# Fitting a minibinder to a membrane protein's helices

The surface this binder covers is mostly helical and hydrophobic, with arginines and histidines at its edges. It belongs to an integral membrane protein from Actinomycetes, possibly just one domain. Every structure and outcome here is a model's prediction, untested by experiment.

Target: MSGPRPVVLFAAATTSYVANVALGTSAATGLVRTHRFRWVHHAVYVSTSVLAGAAASSLLWSPSRAGLRLLPAAVPLAVVPYVSARSRRHPLLALSAAPFFVASLTAALKEQHGVP

Starting binder, a three-helix minibinder: PPSPEAQEAAQLLGEAIQVALIPLKAVYEIEIRMLEYKLKNGLPESPEEEEETKEHLASAKEVLRLIKEVLALPVSEIPKAIPGFIRKVIELAN

Each candidate makes replacements in the template, the best binder so far, and is compared with it.

## 1. Position 12

Problem: In helix 1, the binder's Leu12 rests against target Val7, Val8 and Ala11. What does changing leucine 12 to aspartate do?

Solution: The candidate ranks far worse, and the model cannot place it confidently. Burying a charge among nonpolar side chains is probably too costly.

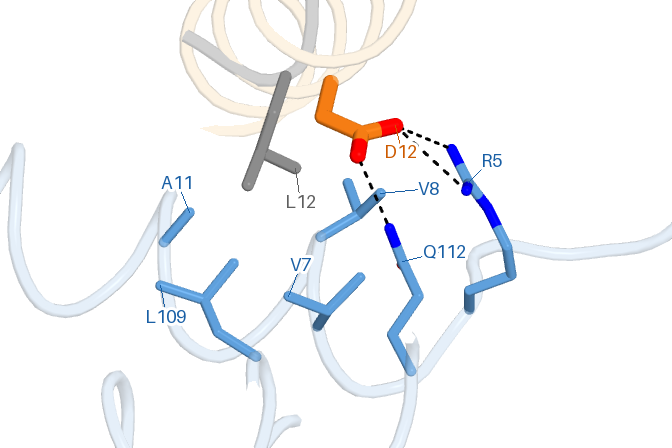
Leucine 12 (gray) to aspartate (orange), with target residues including Val7, Val8 and Ala11 in blue. Here and below, any dashes link polar atoms that lie close in one sampled model; the text follows the consensus of the predictions, so the two can differ.

## 2. Positions 16, 28, 89 and 92

Problem: What follows from alanine 16 to tryptophan, tyrosine 28 to tryptophan, valine 89 to leucine and leucine 92 to glutamine? The originals touch target Ala11 and Ala12, Ala43, Val40, and Arg36, respectively.

Solution: Predicted affinity is far lower, with no reliable pose. Tryptophan may overcrowd position 16, though no replacement is isolated.

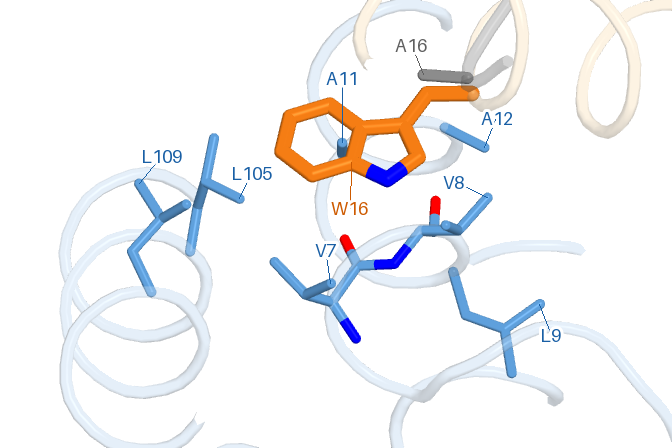
Alanine 16 to tryptophan, overlaid on the template's pose near target Ala11 and Ala12.

## 3. Position 84

Problem: The binder's Gly84, in helix 3, has no consistent target contact. Does glycine 84 to lysine matter?

Solution: The ranking hardly moves, and the template stays. Lysine also makes no lasting contact, which likely explains the tolerance.

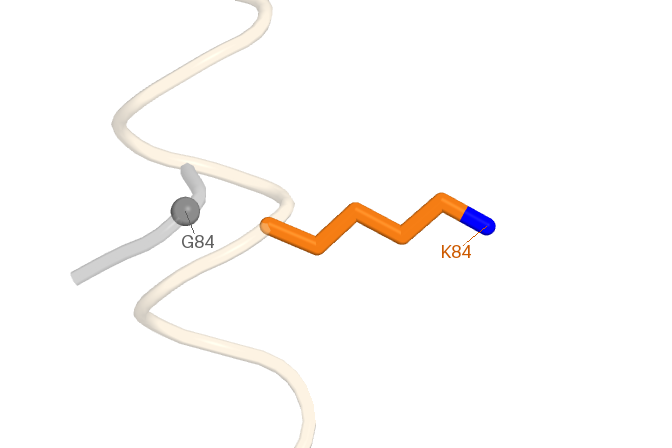
Glycine 84 to lysine, with no target residue nearby.

## 4. Positions 15, 19, 20 and 27

Problem: In helix 1, Glu15 forms a salt bridge with target Arg5, Val19 and Ala20 meet target Ala12, and Val27 meets target Ala43 and Val46. How do glutamate 15 to aspartate, valine 19 to threonine, alanine 20 to threonine and valine 27 to methionine fare?

Solution: By the model, binding is much less likely, and no dependable pose emerges. Hydroxyls on a greasy face or a shortened acid could be responsible.

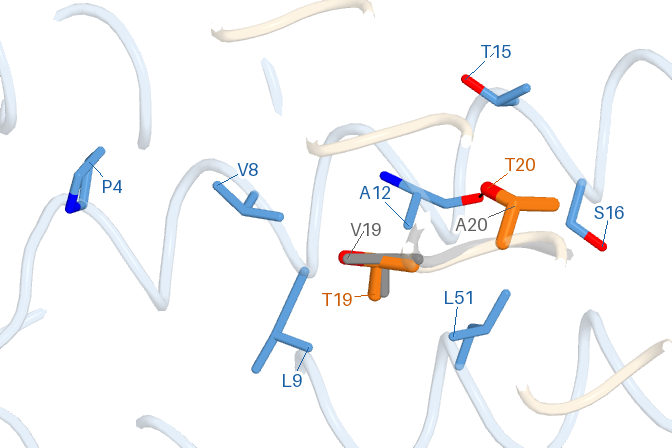
Valine 19 to threonine and alanine 20 to threonine, near target Val8 and Ala12.

## 5. Position 19

Problem: The binder's Val19 touches target Val8 and Ala12. What about valine 19 to isoleucine?

Solution: A weaker binder is expected. Isoleucine keeps only Ala12, and binder Glu8 loses its hydrogen bond to target His113. The extra carbon may nudge the helix out of place.

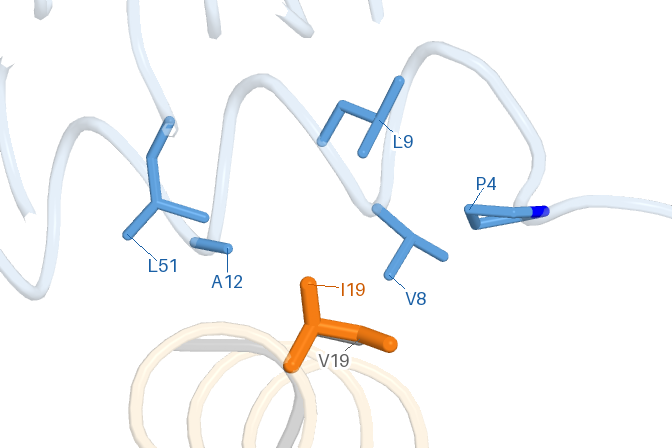
Valine 19 to isoleucine, beside target Val8 and Ala12.

## 6. Positions 17, 31, 52 and 59

Problem: What comes of isoleucine 17 to leucine, glutamate 31 to glutamine, glutamate 52 to alanine and serine 59 to asparagine? The first has no stable contact, while the others respectively touch target Trp39, hydrogen-bond to target His35 and graze target Arg36.

Solution: This candidate ranks far worse and has no trustworthy pose. The contacts do not single out a cause.

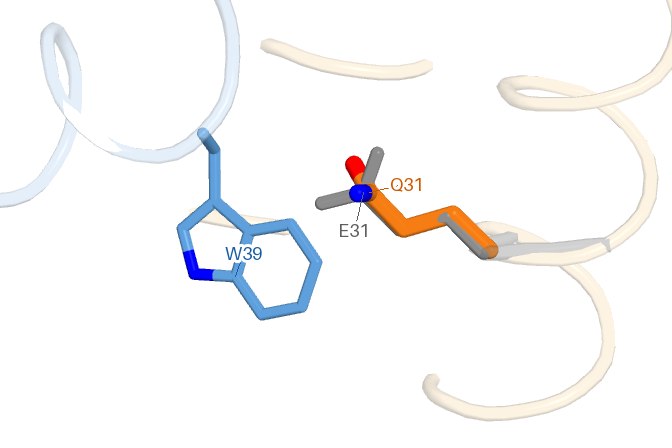
Glutamate 31 to glutamine, overlaid on the template's pose beside target Trp39.

## 7. Position 52

Problem: Helix 2's Glu52 hydrogen-bonds to target His35. What happens with glutamate 52 to glutamine?

Solution: Predicted affinity is about the same, so the template stands. Glutamine lets go of His35, while binder Asn94 gains a backbone hydrogen bond to target Arg36. The lost bond seems dispensable or offset.

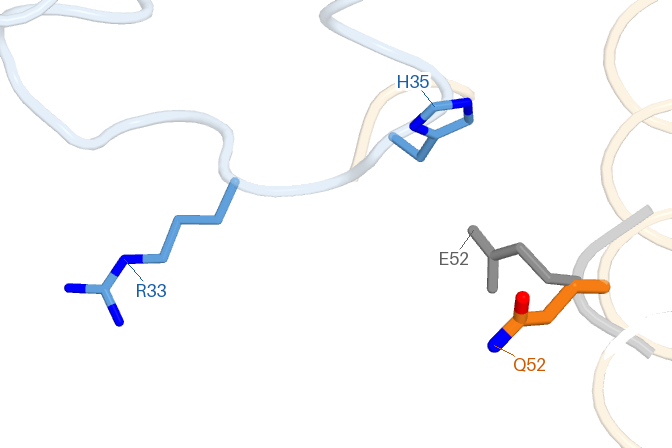
Glutamate 52 to glutamine, near target Arg33 and His35.

## 8. Position 59

Problem: Ser59, in the binder's helix 2, only brushes target Arg36. How does serine 59 to phenylalanine fare?

Solution: The candidate is expected to be a much stronger binder and becomes the template. The ring lies against target Arg36, Trp39 and Val40, probably filling space that serine left empty. Binder Glu55 also gains a hydrogen bond to target His35.

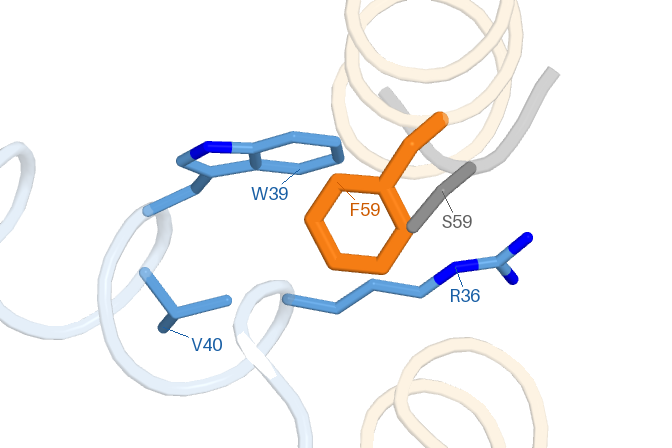
Serine 59 to phenylalanine, among target Arg36, Trp39 and Val40.

## 9. Positions 52, 55, 59 and 93

Problem: Binder Glu52 now skims target Trp39, Glu55 has a salt bridge to target Arg36, Phe59 sits alongside, and Ala93 makes a backbone hydrogen bond to target Thr34. What of glutamate 52 to isoleucine, glutamate 55 to leucine, phenylalanine 59 to tyrosine and alanine 93 to glycine?

Solution: Predicted affinity is lower. The other positions keep their contacts, but Leu55 forfeits the salt bridge and the His35 hydrogen bond, making it the likeliest cause.

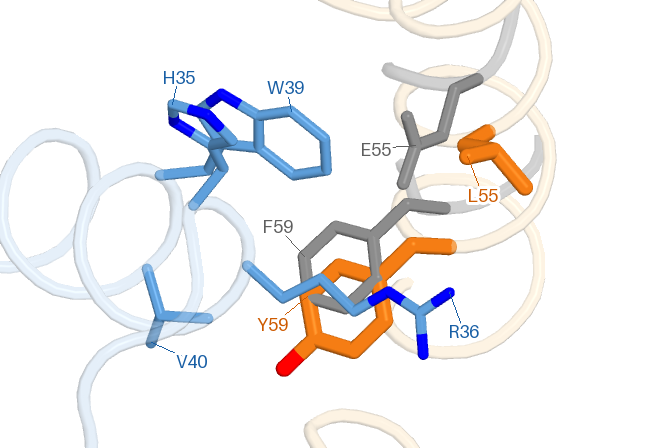
Phenylalanine 59 to tyrosine and glutamate 55 to leucine, near target Arg36 and Trp39.

## 10. Positions 8, 55, 93 and 94

Problem: What results from glutamate 8 to valine, glutamate 55 to aspartate, alanine 93 to isoleucine and asparagine 94 to tyrosine? The first bonds to target His113, the second to target His35 and Arg36, and the others lie by target Thr34.

Solution: It ranks worse. Binder Ile93 reaches target Arg36, Phe37 and Val40, but both histidine hydrogen bonds disappear, which may outweigh the added packing.

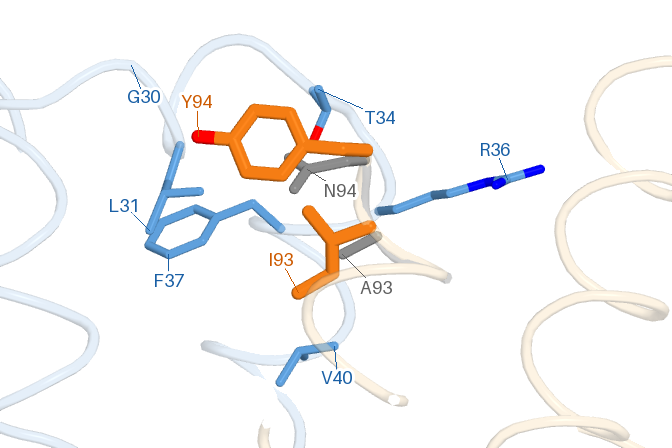
Alanine 93 to isoleucine and asparagine 94 to tyrosine, near target Leu31, Thr34 and Phe37.

## 11. Position 56

Problem: Helix 2's His56 leans on target Trp39. What does histidine 56 to phenylalanine bring?

Solution: The model finds binding far less likely and settles on no convincing pose. The contacts do not explain why.

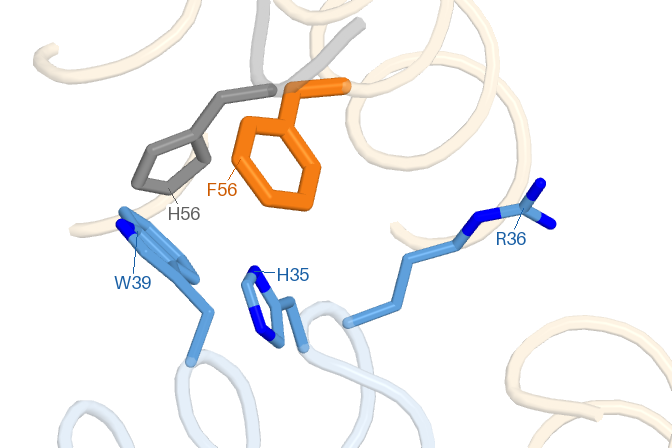
Histidine 56 to phenylalanine, near target His35, Arg36 and Trp39.

## 12. Position 15

Problem: The binder's Glu15 pairs with target Arg5 and touches target Val8. How about glutamate 15 to isoleucine?

Solution: Predicted affinity is much lower. Isoleucine keeps Val8 but cannot form the salt bridge, which probably anchors this end of the interface.

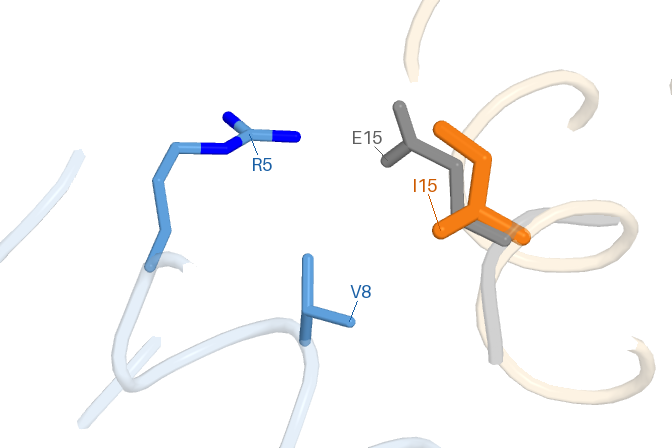
Glutamate 15 to isoleucine, beside target Arg5 and Val8.

## 13. Positions 55 and 93

Problem: Binder Glu55 engages target His35, Arg36 and Trp39, and Ala93 bonds to target Thr34. What do glutamate 55 to aspartate and alanine 93 to aspartate do?

Solution: The expected result is a weaker binder. Asp93 hydrogen-bonds to Thr34, but Asp55 retains only the Arg36 salt bridge, perhaps being too short for the rest.

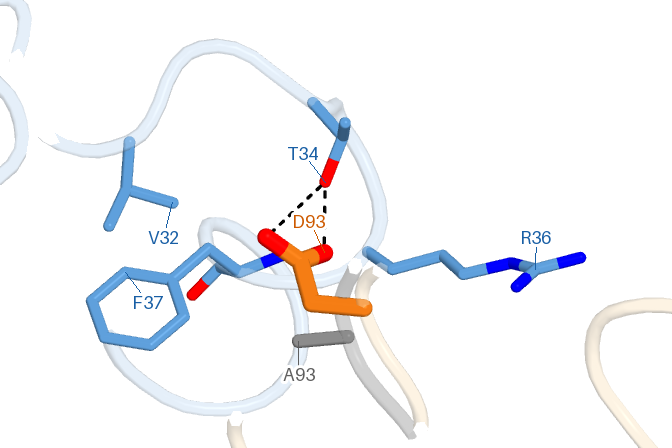
Alanine 93 to aspartate, near target Thr34, Arg36 and Phe37.

## 14. Positions 28 and 60

Problem: The binder's Tyr28 touches target Ala43, while its Ala60 has no regular partner. Where do tyrosine 28 to phenylalanine and alanine 60 to leucine lead?

Solution: The pair ranks better and is carried forward. Both new side chains meet target Trp39, as do binder Val27 and Glu31, although Glu55 loses its His35 bond. Enclosing the large indole ring plausibly accounts for the gain.

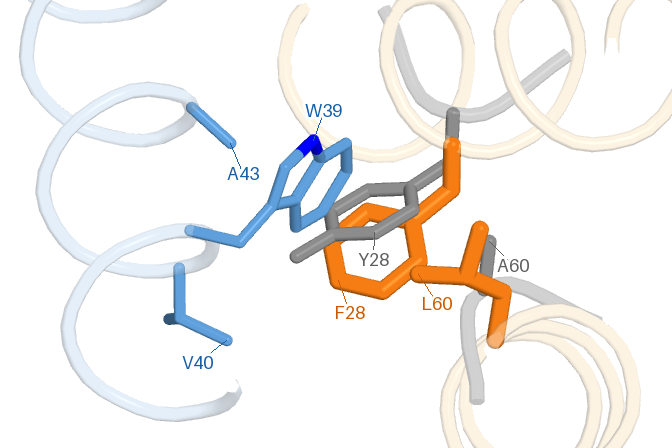
Tyrosine 28 to phenylalanine and alanine 60 to leucine, by target Trp39, Val40 and Ala43.

## 15. Position 20

Problem: Helix 1's Ala20 faces target Ala12. What is the effect of alanine 20 to tyrosine?

Solution: A far weaker binder is predicted, with no confident placement. The helices likely sit too close here for a ring.

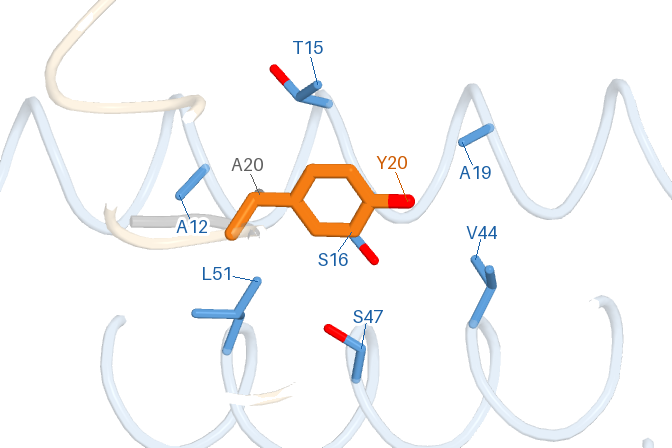
Alanine 20 to tyrosine, near target Ala12, Thr15 and Ser47.

## 16. Positions 14, 56, 90 and 91

Problem: What comes of glycine 14 to alanine, histidine 56 to phenylalanine, isoleucine 90 to phenylalanine and glutamate 91 to alanine? Of the originals, only His56 holds a contact, with target Trp39.

Solution: Predicted affinity is higher, and this becomes the template. Binder Phe56 spans target His35, Arg36 and Trp39, and Phe90 reaches target Phe37. Neither alanine engages the target, though both may favor helix formation. Phe56 fared badly alone in candidate 11, so its value appears to depend on the surrounding replacements.

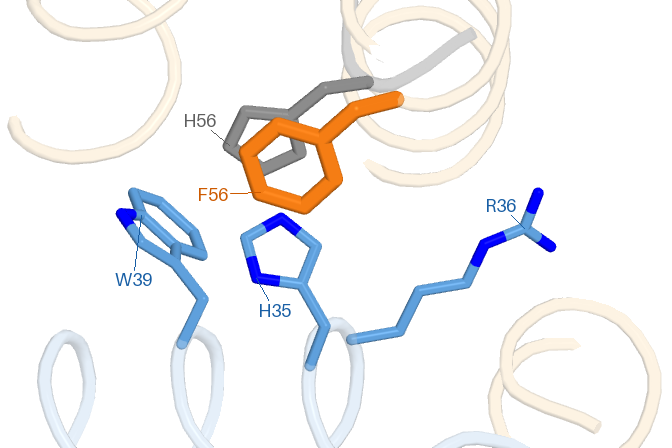
Histidine 56 to phenylalanine, alongside target His35, Arg36 and Trp39.

## 17. Positions 12 and 56

Problem: Binder Leu12 covers target Val7, Val8 and Ala11, and Phe56 covers target His35, Arg36 and Trp39. How do leucine 12 to proline and phenylalanine 56 to leucine fare?

Solution: The candidate ranks far worse. Pro12 loses those contacts, Leu56 keeps only Trp39, and binder Leu24 drops its backbone hydrogen bond to target Ser47. Proline may distort helix 1, but either replacement could contribute.

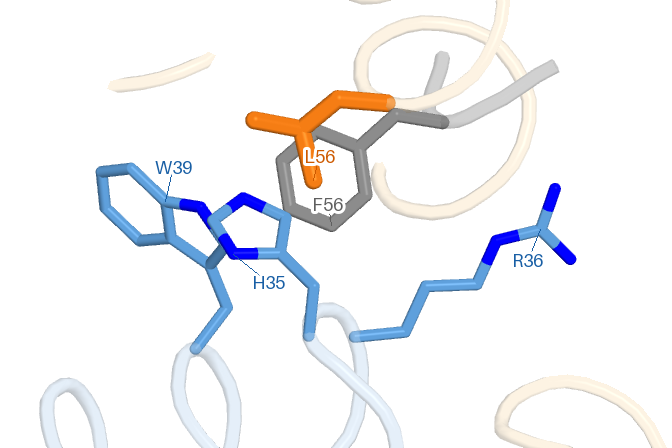
Phenylalanine 56 to leucine, near target His35, Arg36 and Trp39.

## 18. Position 90

Problem: Helix 3's Phe90 meets target Phe37. Does phenylalanine 90 to tyrosine change anything?

Solution: By the model, binding is about equally likely, and the template stays. Tyrosine touches target Val32 instead, apparently an even trade.

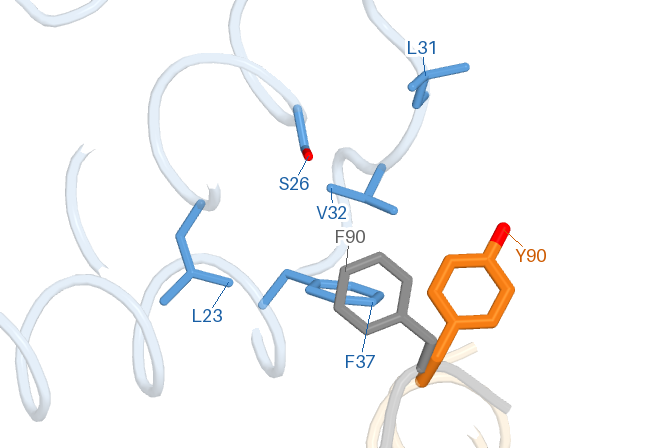
Phenylalanine 90 to tyrosine, near target Val32 and Phe37.

## What this target wants

The best design is candidate 16, which ranks far better than the start and has a confidently predicted interface. It carries the replacements from candidates 8, 14 and 16.

Final binder: PPSPEAQEAAQLLAEAIQVALIPLKAVFEIEIRMLEYKLKNGLPESPEEEEETKEFLAFLKEVLRLIKEVLALPVSEIPKAIPGFIRKVFALAN

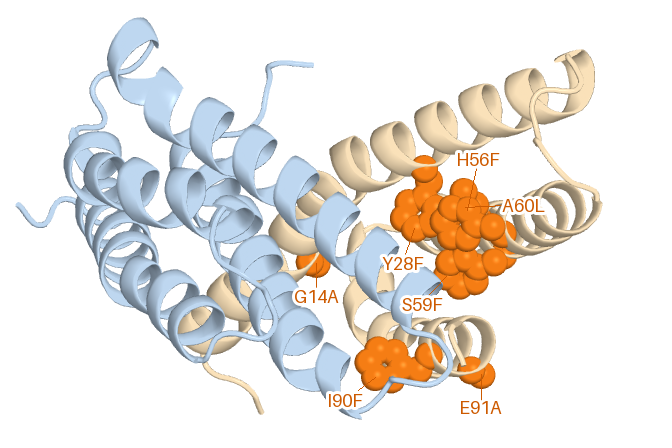
The final complex, with the target pale blue, the binder pale orange and changed side chains as orange spheres.

Along the binder's helix 1, the predictions favor a close nonpolar fit: Leu12 against target Val7, Val8 and Ala11, and compact Ala16, Val19 and Ala20 against target Ala12. Pro23, Leu24 and Val27 extend that face across the target helix bearing Ala43 and Ser47. At the edge, binder Glu15 pairs with target Arg5, and Glu8 hydrogen-bonds to target Gln112 and His113.

Around target Arg36, Trp39 and Val40, the predictions favor large hydrophobic side chains. Binder Phe59 is the clearest single gain, joined by Phe28, Leu60 and, in this setting, Phe56. Either phenylalanine or tyrosine serves at position 90.

They disfavor charge at position 12, extra bulk at 19 or 20, and losing the acid at 15. Candidates that replace Glu55 or put proline at 12 also rank worse, though never with that change alone.